# Side-chain edits in a minibinder against glutamate 5-kinase

The site on this alphaproteobacterial glutamate 5-kinase posed a mixed chemical problem. Its largely helical surface placed aliphatic and aromatic side chains among arginines, lysines and glutamates, so a binder had to cover nonpolar patches without stranding the charges beside them. All structures and outcomes described here came from a structure prediction model and may not reflect real binding.

Target sequence: MNPLSKTRRIVIKIGSSLLIDKNDGKINNDWLSILSKEISNLVSSGKEIILVSSGSIALGKKYLDIYSKNLKLEESQAAAAAGQSMLIHAYKQKLEKYNIKIAQILLTPDDTEERRRYLNAKNTFDMLLKLNVLPIVNENDTVATSEIRFGDNDTLSARVAIMMSADCLILLSDVDGLYSDGPNFKDKPTLIKNIDNITPEIEQMAGKASGYGKGGMITKINAAKLATNSGCKTIIAKGSLNKPIENITNGGNFTSFEPHGTPNSARKKWIASSLKPLGKITIDNGAKDALQKNKSLLPAGVIKVSGNFDRGDPVLIIDNEENILARGLVTYSFKDTQLIIGHKSSEIEKILGYRGRNELIHKDDLVMLDS

Starting binder sequence: MESFSELLDEFFEFMFEFFKEHDNDYTEKEAKKAIRKFVKEKGLDEEEFKDLYFFYLHYFAPPGYRD

This is the structural model for those sequences.
């Protein structure tokens, strides 16, 4: 059974131990070429791919001739700065062969812990994916400190998968997945192929299985806990195989963590039932048809607006006969909405005097009500 | 003791009550303070606060800023 067959958006996390040869500190080009071909097959099948990659510090250490086993903070930051350009260049060389454009995104914890930064980061990812550009994400290690960091990118990849409402997170690892001890002390460990719920017993197995410096299997289980609770299936699979993605699609050896719902389901429930609308937006038939096709509401399709609301407030969406069609969260205040209704999105900045969103209500903030 | 799924269910119930009590009229500061209070009362640490606040941002934050 192909666990990726129904997925549309996939985040793949790539650790430095897979990408960088430990002995010479250089990119493993043969492995990256194979992975890049597999990524191209996923993209050509219509999937959106986001990569989260480590390796910049290791590349920069080698490039700058830093031989210390224990880097000072400043040495680590310098190595990351030098190595990040090398890292992105390696991916670019391999993926451009398949006409896949890539873009680098460097994140700090603040980009997922502050509302403004979170929304700005999400908008950047959304635009890149709309432009058919594959984002390649890493922590911005040039400014990271021990107190201000994600860790070893498992946490980062989970937050990216959640932020982007990905259907699947793939954590490529040195091992096939999570192993249990046998029923007796001397029995061979058994690969756990499918986990419906991450129990305390599963977490204890991760603690015992940890063999990769700080946060080996533990960080992967924590990433799975976060991602599955947002509706994102999570897979831990061996990345050092020849054709590691094909191992997953052919039902080989890996651990799969089942999601607890679909992406955005809690947000839609919140919009549909938990909030009191503060206004009404009357739309034309063209906008009604667009909403039924899971499109965002644009100002051009709005006939009339009533109520008293600020940006982010809930409103009802009604047709010209006052039938309730949907609920949504507005991107503009009542006053600003009054000024832009009926106009093309390209006119918004001229009308309002500031640069704003093209949508009046984004599709992720809109819930069609069954009739 | 408590699974993360159970914690998240309690957190969502807390947030729904918070939204109801504020009648959708709250600031980001107020939401963050409420979440810190929830985390403290549950005996949770800063990492759990960061995870729960991230889930709040994902599921319940208003749409974006103007530039």
């Amino acid at each position: 059974m192909n666990p990726l067959s129904k997925t549309r958006r996939i985040v793949i996390k790539i650790g430095s131990s897979l990408l960088i040869d430990k002995n010479d500190g250089k990119i493993n080009n043969d492995w990256l070429s194979i992975l890049s071909k597999e990524i191209s097959n996923l993209v050509s099948s219509g999937k959106e791919i986001i990569l989260v990659s480590s390796g910049s510090i290791a590349l920069g250490k080698k490039y700058l001739d830093i031989y210390s086993k224990n880097l000072k903070l400043e040495e680590s930051q310098a190595a990351a700065a030098a190595g990040q350009s090398m890292l992105i260049h390696a991916y670019k060389q391999k993926l451009e062969k398949y006409n896949i454009k890539i873009a680098q995104i460097l994140l700090t914890p603040d980009d997922t812990e502050e509302r403004r930064r979170y929304l700005n980061a999400k908008n950047t990812f959304d635009m890149l994916l709309k432009l058919n550009v594959l984002p390649i994400v890493n922590e911005n290690d040039t400014v990271a400190t021990s107190e201000i960091r994600f860790g070893d990118n498992d946490t980062l990849s989970a937050r990216v998968a959640i932020m982007m409402s990905a259907d699947c997170l793939i954590l490529l690892s040195d091992v096939d997945g999570l192993y249990s001890d046998g029923p007796n002390f001397k029995d061979k460990p058994t690969l756990i192929k499918n986990i419906d719920n991450i129990t305390p017993e599963i977490e204890q197995m991760a603690g015992k299985a940890s063999g990769y410096g700080k946060g080996g299997m533990i960080t992967k289980i924590n990433a799975a806990k976060l991602a599955t609770n947002s509706g994102c299936k999570t897979i831990i699979a061996k990345g050092s195989l020849n054709k590691p993605i094909e191992n997953i699609t052919n039902g080989g050896n890996f651990t799969s963590f089942e999601p607890h719902g679909t992406p955005n389901s809690a947000r839609k429930k919140w919009i549909a039932s938990s909030l009191k609308p503060l206004g009404k937006i009357t739309i034309d038939n063209g906008a009604k048809d667009a909403l039924q096709k899971n499109k965002s509401l644009l100002p051009a399709g709005v006939i009339k607006v009533s109520g008293n609301f600020d940006r982010g407030d809930p409103v009802l969406i009604i047709d010209n006969e006052e039938n309730i069609l949907a609920r949504g969260l507005v991107t503009y205040s009542f006053k600003d909405t009054q000024l832009i209704i009926g106009h093309k999105s390209s006119e918004i900045e001229k009308i309002l005097g500031y640069r704003g969103r093209n949508e009046l209500i984004h599709k992720d903030d809109l819930v069609m009500l069954d009739s | 003791m408590e699974s993360f799924s159970e914690l998240l269910d309690e957190f969502f119930e807390f947030m729904f009550e918070f939204f109801k009590e504020h009648d959708n009229d709250y600031t980001e500061k107020e939401a963050k303070k409420a979440i810190r209070k929830f985390v403290k009362e549950k005996g949770l640490d800063e990492e759990e606060f960061k995870d729960l606040y991230f889930f709040y941002l994902h599921y319940f934050a208003p749409p974006g800023y103007r530039d």

The binder had 67 residues, so every higher residue number below belongs to the target. Its three helices were followed by a C-terminal loop. Helix 1 ran past target N229, A266 and W270, helix 2 reached R115, and helix 3 lay against E113, Y118, I162 and L226. Each trial edited the parent sequence, meaning the best design up to that point.

## Trial 1: S5->R + F19->H + Y53->D

In helix 1, S5 hydrogen-bonded to target N229 and F19 rested on W270, while Y53 in helix 3 lay against E113. The variant was predicted to bind about as well as the parent sequence and was not kept.

R5 retained the N229 bond and reached P263 and the G261 backbone. H19 added a hydrogen bond to W270, but D53 scarcely met E113. The pose shifted, exchanging the D51–R159 salt bridge for one between E13 and K269, so gains and losses may have cancelled.

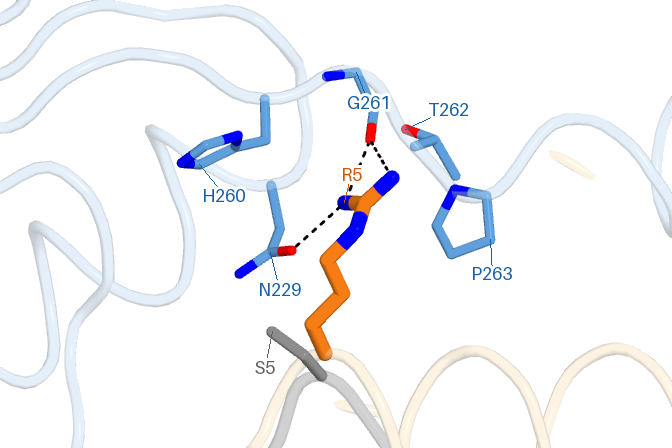
S5->R near target N229, G261 and P263, with the old side chain in gray, the new one in orange and target residues in blue. Throughout, dashed lines are the polar contacts of just the one model drawn; only those that persist from model to model count as bonds in the text.

## Trial 2: Y26->F + E28->Y + H58->S

Loop residue Y26 grazed target W270, and E28 in helix 2 hydrogen-bonded to the R115 backbone. H58 in helix 3 bonded to Y118 and the I162 backbone. The variant behaved as a compromised binder in the prediction and was discarded.

F26 made no lasting contact, Y28 met R115 without a hydrogen bond, and S58 kept only the Y118 bond. Serine was probably too short to bridge Y118 and I162, although the lost bond at position 28 could also have mattered.

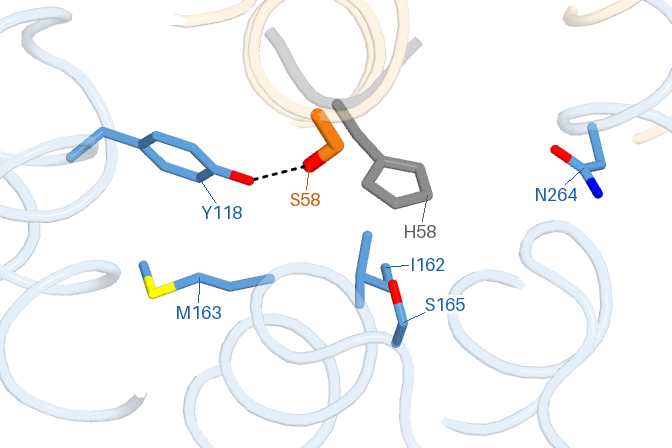
H58->S near target Y118, I162, M163 and S165.

## Trial 3: Y59->R + G64->L

Y59 in helix 3 lay on target A266 and bonded through its backbone to R267. G64, in the terminal loop, brushed R311. Against the parent sequence, predicted binding was judged worse, and the edits were dropped.

R59 turned to P263 and the N229 backbone, leaving both former partners. L64 reached L119, while P62 lost G312. Removing an aromatic ring or a flexible glycine may have unsettled the end of the binder.

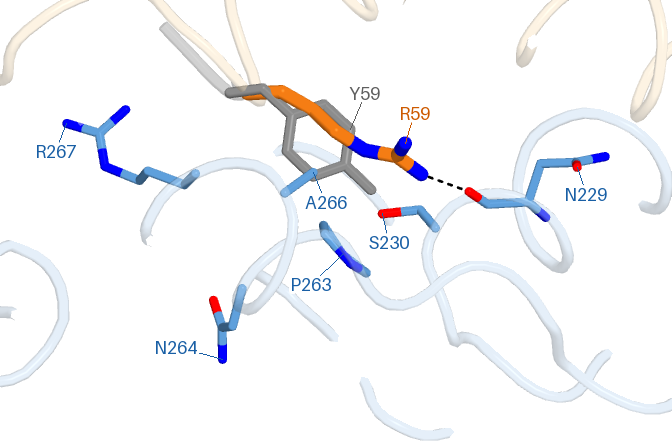
Y59->R near target N229, P263, A266 and R267.

## Trial 4: P63->Y + Y65->V

In the terminal loop, P63 sat against target G312, L329 and D365, while Y65 only skimmed R116, L119 and R311. This variant was predicted to bind better and became the parent sequence.

Y63 kept G312 and L329 and extended to W270. V65 settled against R115, as did A61. The larger ring at 63 plausibly covered more nonpolar surface, and the compact valine may have fitted along the arginine's aliphatic stem. Neither edit was tested alone.

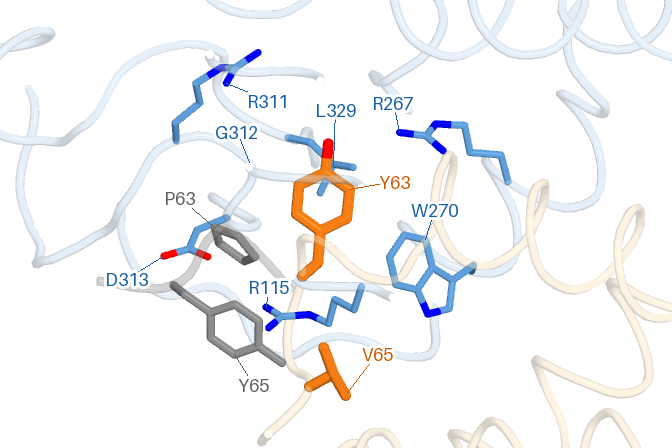
P63->Y + Y65->V near target R115, W270, G312 and L329, with the old binder laid onto the new pose.

## Trial 5: F4->M + L8->Q

Near the start of helix 1, F4 covered target K225, L226 and N229, and L8 also leaned on N229. In the model, the variant behaved as a severely compromised binder, and it was rejected.

M4 retained only N229, which Q8 hardly reached. The S5 hydrogen bond disappeared, as did F55's contacts with I162 and N229. This spread suggested that F4 and L8 together supported a nonpolar cluster shared by helices 1 and 3.

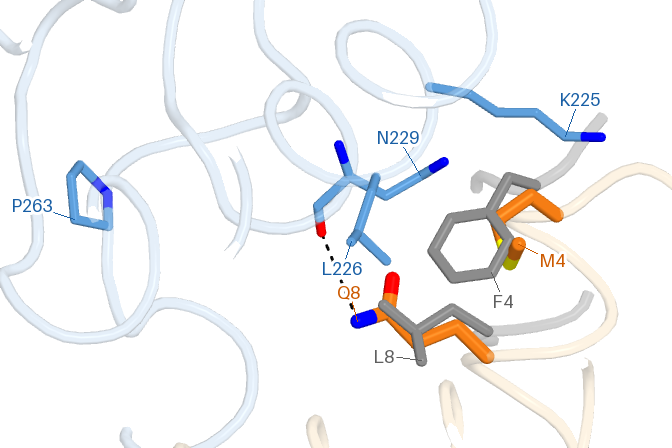
F4->M + L8->Q near target K225, L226 and N229.

## Trial 6: N24->D + L57->V + A61->Y

Loop residue N24 touched target L275, and L57 in helix 3 spanned E113, R115 and Y118. A61 lay against R115 and bonded to it through the binder backbone. Predicted binding was judged far worse than that of the parent sequence, which was retained.

D24 only grazed S274, and V57 kept only Y118. Y61 met R115 and L119 but lost the backbone bond, and F55 left I162 and N229. A shorter side chain at 57 combined with a bulky one at 61 may have unseated helix 3.

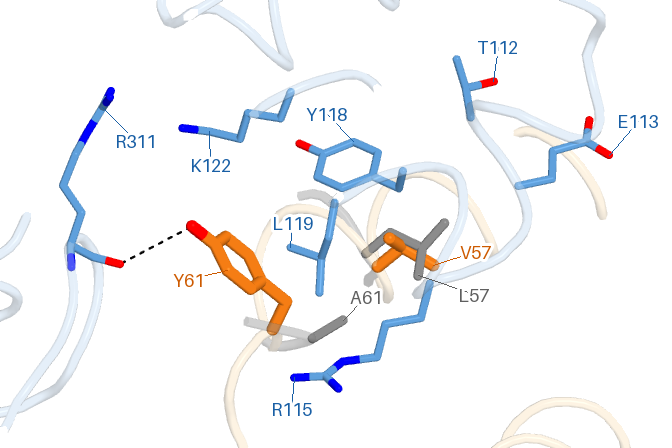
L57->V + A61->Y near target E113, R115, Y118 and L119.

## Trial 7: F16->I + P62->E

F16 in helix 1 rested on target W270, and P62 in the terminal loop made only slight contact with L119. The variant was predicted to bind better, and both edits were carried forward.

I16 lay against K269. E62 packed against L119 and formed a backbone hydrogen bond to R115, while Y63 gained R311. Replacing proline frees a backbone amide and relaxes the chain, which may have helped the loop settle, and an acid suited the basic surroundings. The share due to I16 remained unresolved.

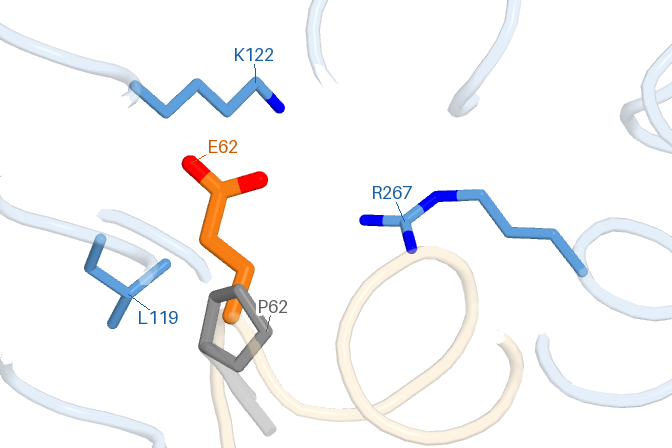
P62->E near target L119, K122 and R267.

## Trial 8: K32->R + A61->G

K32 in helix 2 hardly reached target E113, while A61 met R115 through both packing and a backbone bond. The variant behaved as the equal of the parent sequence in the prediction and was not adopted.

R32 hydrogen-bonded to the E113 backbone. G61 lost the packing but preserved its bond to R115, suggesting that the backbone mattered more here than the methyl group.

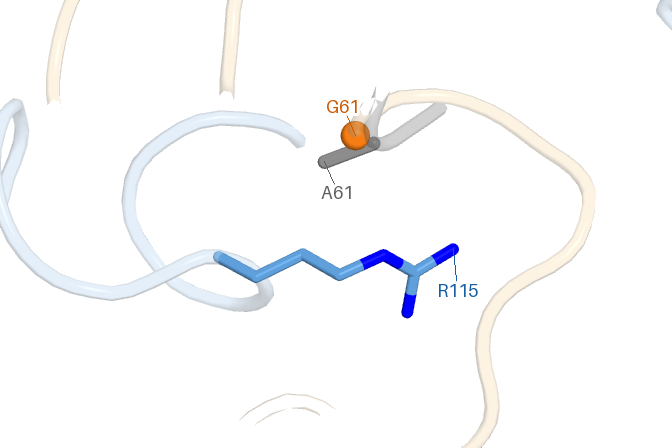
A61->G beside target R115.

## Trial 9: F4->V + K50->N

F4 spanned target K225, L226 and N229, and K50 in helix 3 lay along E113. Compared with the parent sequence, computed binding was judged worse, so the edits were set aside.

V4 lost L226, N50 only skimmed E113 and R159, and F55 again lost N229. As in trial 5, a smaller residue at 4 seemed to loosen the cluster, though removing a positive charge near E113 may have contributed.

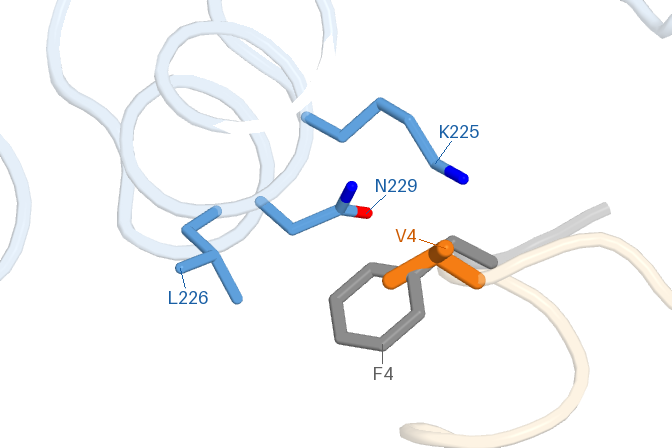
F4->V near target K225, L226 and N229.

## Trial 10: V65->I + D67->N

In the terminal loop, V65 rested on target R115, and D67 formed salt bridges with R115 and R116. The variant was predicted to bind worse and was discarded.

I65 still met R115, but N67 kept only a hydrogen bond to it. E62 lost its backbone bond, and Y63 traded R311 for D365. Neutralizing an acid beside the arginines was a plausible cause, although the extra bulk at 65 could also have displaced the loop.

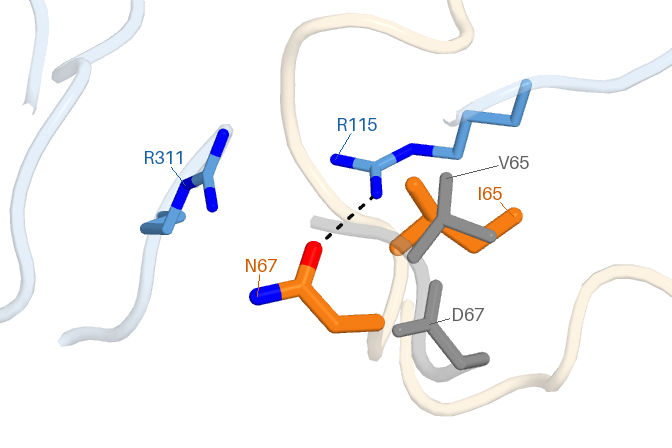
V65->I + D67->N near target R115 and R311, with the old binder laid onto the new pose.

## Trial 11: K32->R + Y53->F

Both positions faced target E113, with K32 at the edge of contact and Y53 lying against it. The variant behaved as an equivalent binder in the model, and the parent sequence stood.

R32 again bonded to the E113 backbone, and F53 packed as tyrosine had. Neither the added bond nor the missing hydroxyl appeared to matter much.

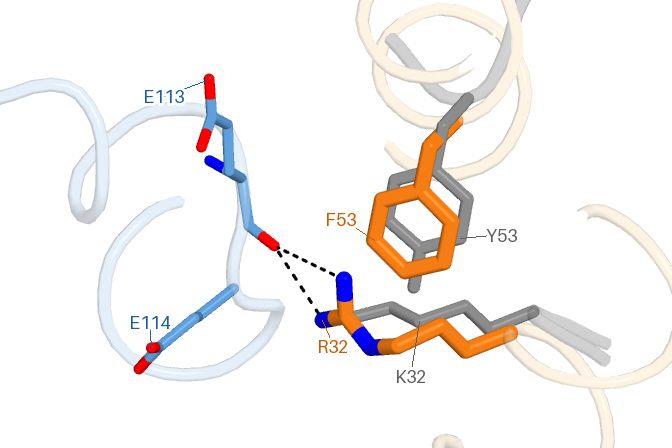
K32->R + Y53->F near target E113 and E114.

## Trial 12: E13->D + K20->E + F49->Y

In helix 1, E13 formed a salt bridge with target K269, and K20 brushed S273 and S274. F49 in helix 3 had no persistent target partner. Predicted binding was judged equivalent to that of the parent sequence, and nothing was carried forward.

The shorter D13 scarcely reached K269, and Y49 stayed out of contact. New hydrogen bonds from E20 to S274 and from N24 to W270 may have offset the lost salt bridge.

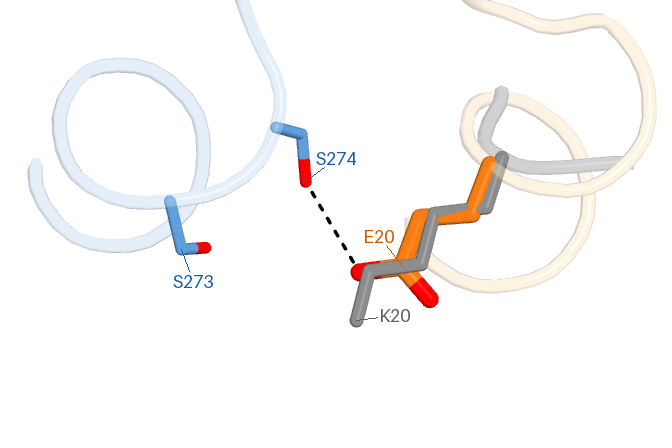
K20->E near target S273 and S274.

## Trial 13: E13->Q + K20->Q + F55->H

E13 paired with target K269, K20 grazed S273 and S274, and F55 in helix 3 covered I162, L226 and N229. The variant was predicted to bind worse and was dropped.

Neither glutamine held a target contact. H55 hydrogen-bonded to S230 but gave up phenylalanine's packing, and L8 lost N229. A smaller, polar ring probably suited this nonpolar patch poorly, though the uncompensated loss of the K269 bridge may have added to the cost.

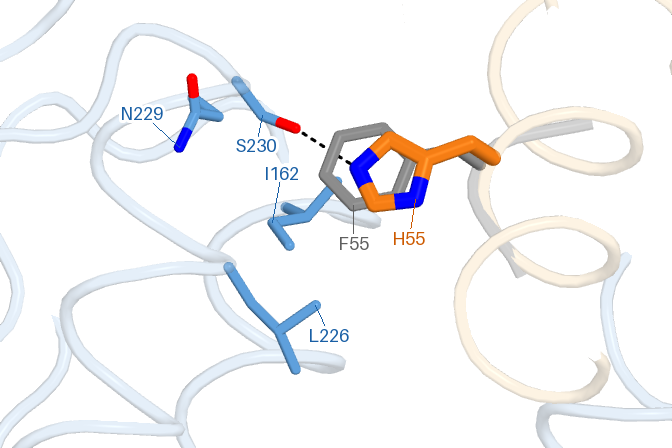
F55->H near target I162, L226, N229 and S230.

## Trial 14: F12->M + F55->Y

F12 in helix 1 sat on target A266, and F55 lay across I162, L226 and N229. In the prediction, the variant behaved much like the parent sequence, which stayed in place.

M12 touched both P263 and A266. Y55 lost I162 but still packed against L226 and N229, adding a hydrogen bond to the L226 backbone. The contrast with histidine suggested that position 55 tolerated a polar group if the six-membered ring remained.

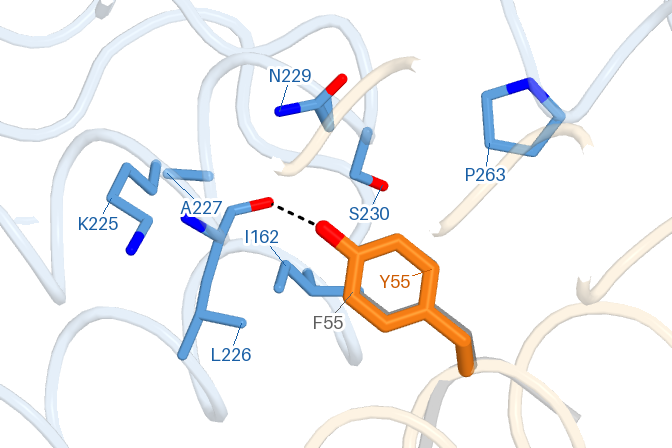
F55->Y near target I162, L226 and N229.

## Trial 15: E28->R + D51->M + F54->Y

E28 bonded to the backbone of target R115. In helix 3, D51 touched L226, and F54 nestled among T112, Y118, R159 and I162. Against the parent sequence, predicted binding was judged far worse, and the variant was rejected.

R28 switched to a salt bridge with E114, M51 met N222, K225 and L226, and Y54 added a bond to the R159 backbone. However, the pose shifted, separating F4 from L226, H58 from M163 and A61's backbone from R115. Crowding at 54 or the loss of acids near target arginines could have caused the movement.

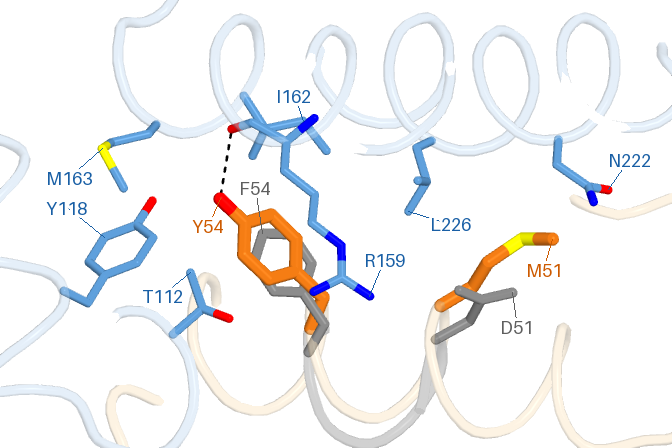
D51->M + F54->Y near target Y118, R159, I162 and L226.

## Trial 16: I16->Q + L57->F

I16 lay against target K269, and L57 fitted among E113, R115 and Y118. The variant was predicted to bind worse and was not kept.

Q16 moved to W270 and S274. F57 added T112 and E114 to leucine's partners, but H58 lost M163 and its bond to Y118, and Y53 left E113. The larger ring may have displaced its neighbours, though the polar residue at 16 could have shared responsibility.

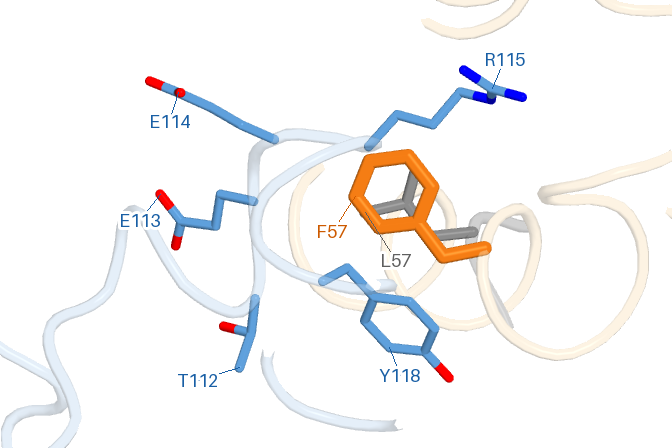
L57->F near target T112, E113, E114, R115 and Y118.

## Trial 17: K32->R + E48->Q + F54->L

K32 skimmed target E113, E48 in helix 3 had no lasting target contact, and F54 sat among T112, Y118, R159 and I162. The variant behaved as an improved binder in the prediction and became the parent sequence.

R32 bonded to the E113 backbone, and Q48 remained out of contact. L54 kept all of phenylalanine's partners except T112. K50 gained a salt bridge to E113, F12 reached P263 and I16 reached A266, while D67 lost its bridge to R116. Because K32->R had appeared in two neutral variants, a closer fit around the smaller leucine was an attractive explanation, but no edit was isolated.

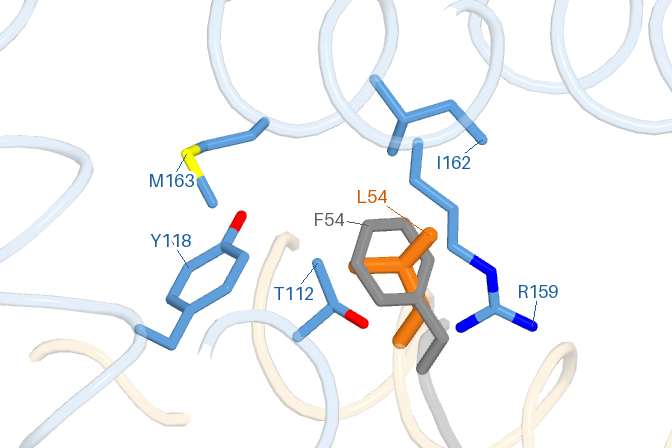
F54->L near target T112, Y118, R159 and I162.

## What the predictions favored

The best design combined the edits of trials 4, 7 and 17. Its interface was modelled with confidence, and it was predicted to bind far better than the starting binder.

Final binder sequence: MESFSELLDEFFEFMIEFFKEHDNDYTEKEARKAIRKFVKEKGLDEEQFKDLYLFYLHYFAEYGVRD

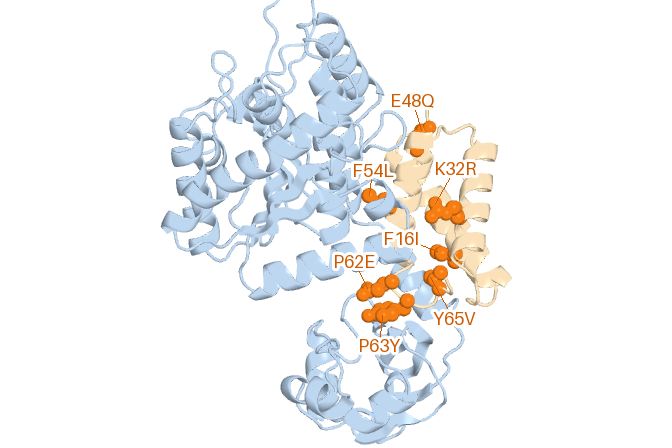
The whole final complex, with the target in pale blue, the binder in pale orange and side chains that differ from the start as orange spheres.

Since edits always came in groups, the preferences at individual positions were inferences. The predictions favored a nonpolar cluster over target I162, L226 and N229, built from binder F4, L8 and phenylalanine or tyrosine at 55. Beside target Y118, they favored leucines at 54 and 57, with H58 bridging to I162. Along target P263, A266 and W270, they favored nonpolar residues at 12 and 16 and an aromatic ring at 59.

Near target R115, the preferred binder offered acids at 28 and 67, a small residue at 61, glutamate in place of proline at 62, and a compact V65. Y63 covered target R311 and G312, while R32 and K50 faced E113.

Changes to avoid included smaller or more polar side chains in the nonpolar cluster, a larger or smaller residue at 57, a shorter one at 58, added bulk at 54 or 61, and removal of acids facing the arginines. New hydrogen bonds did not rescue the predicted binding of variants that disturbed this packing.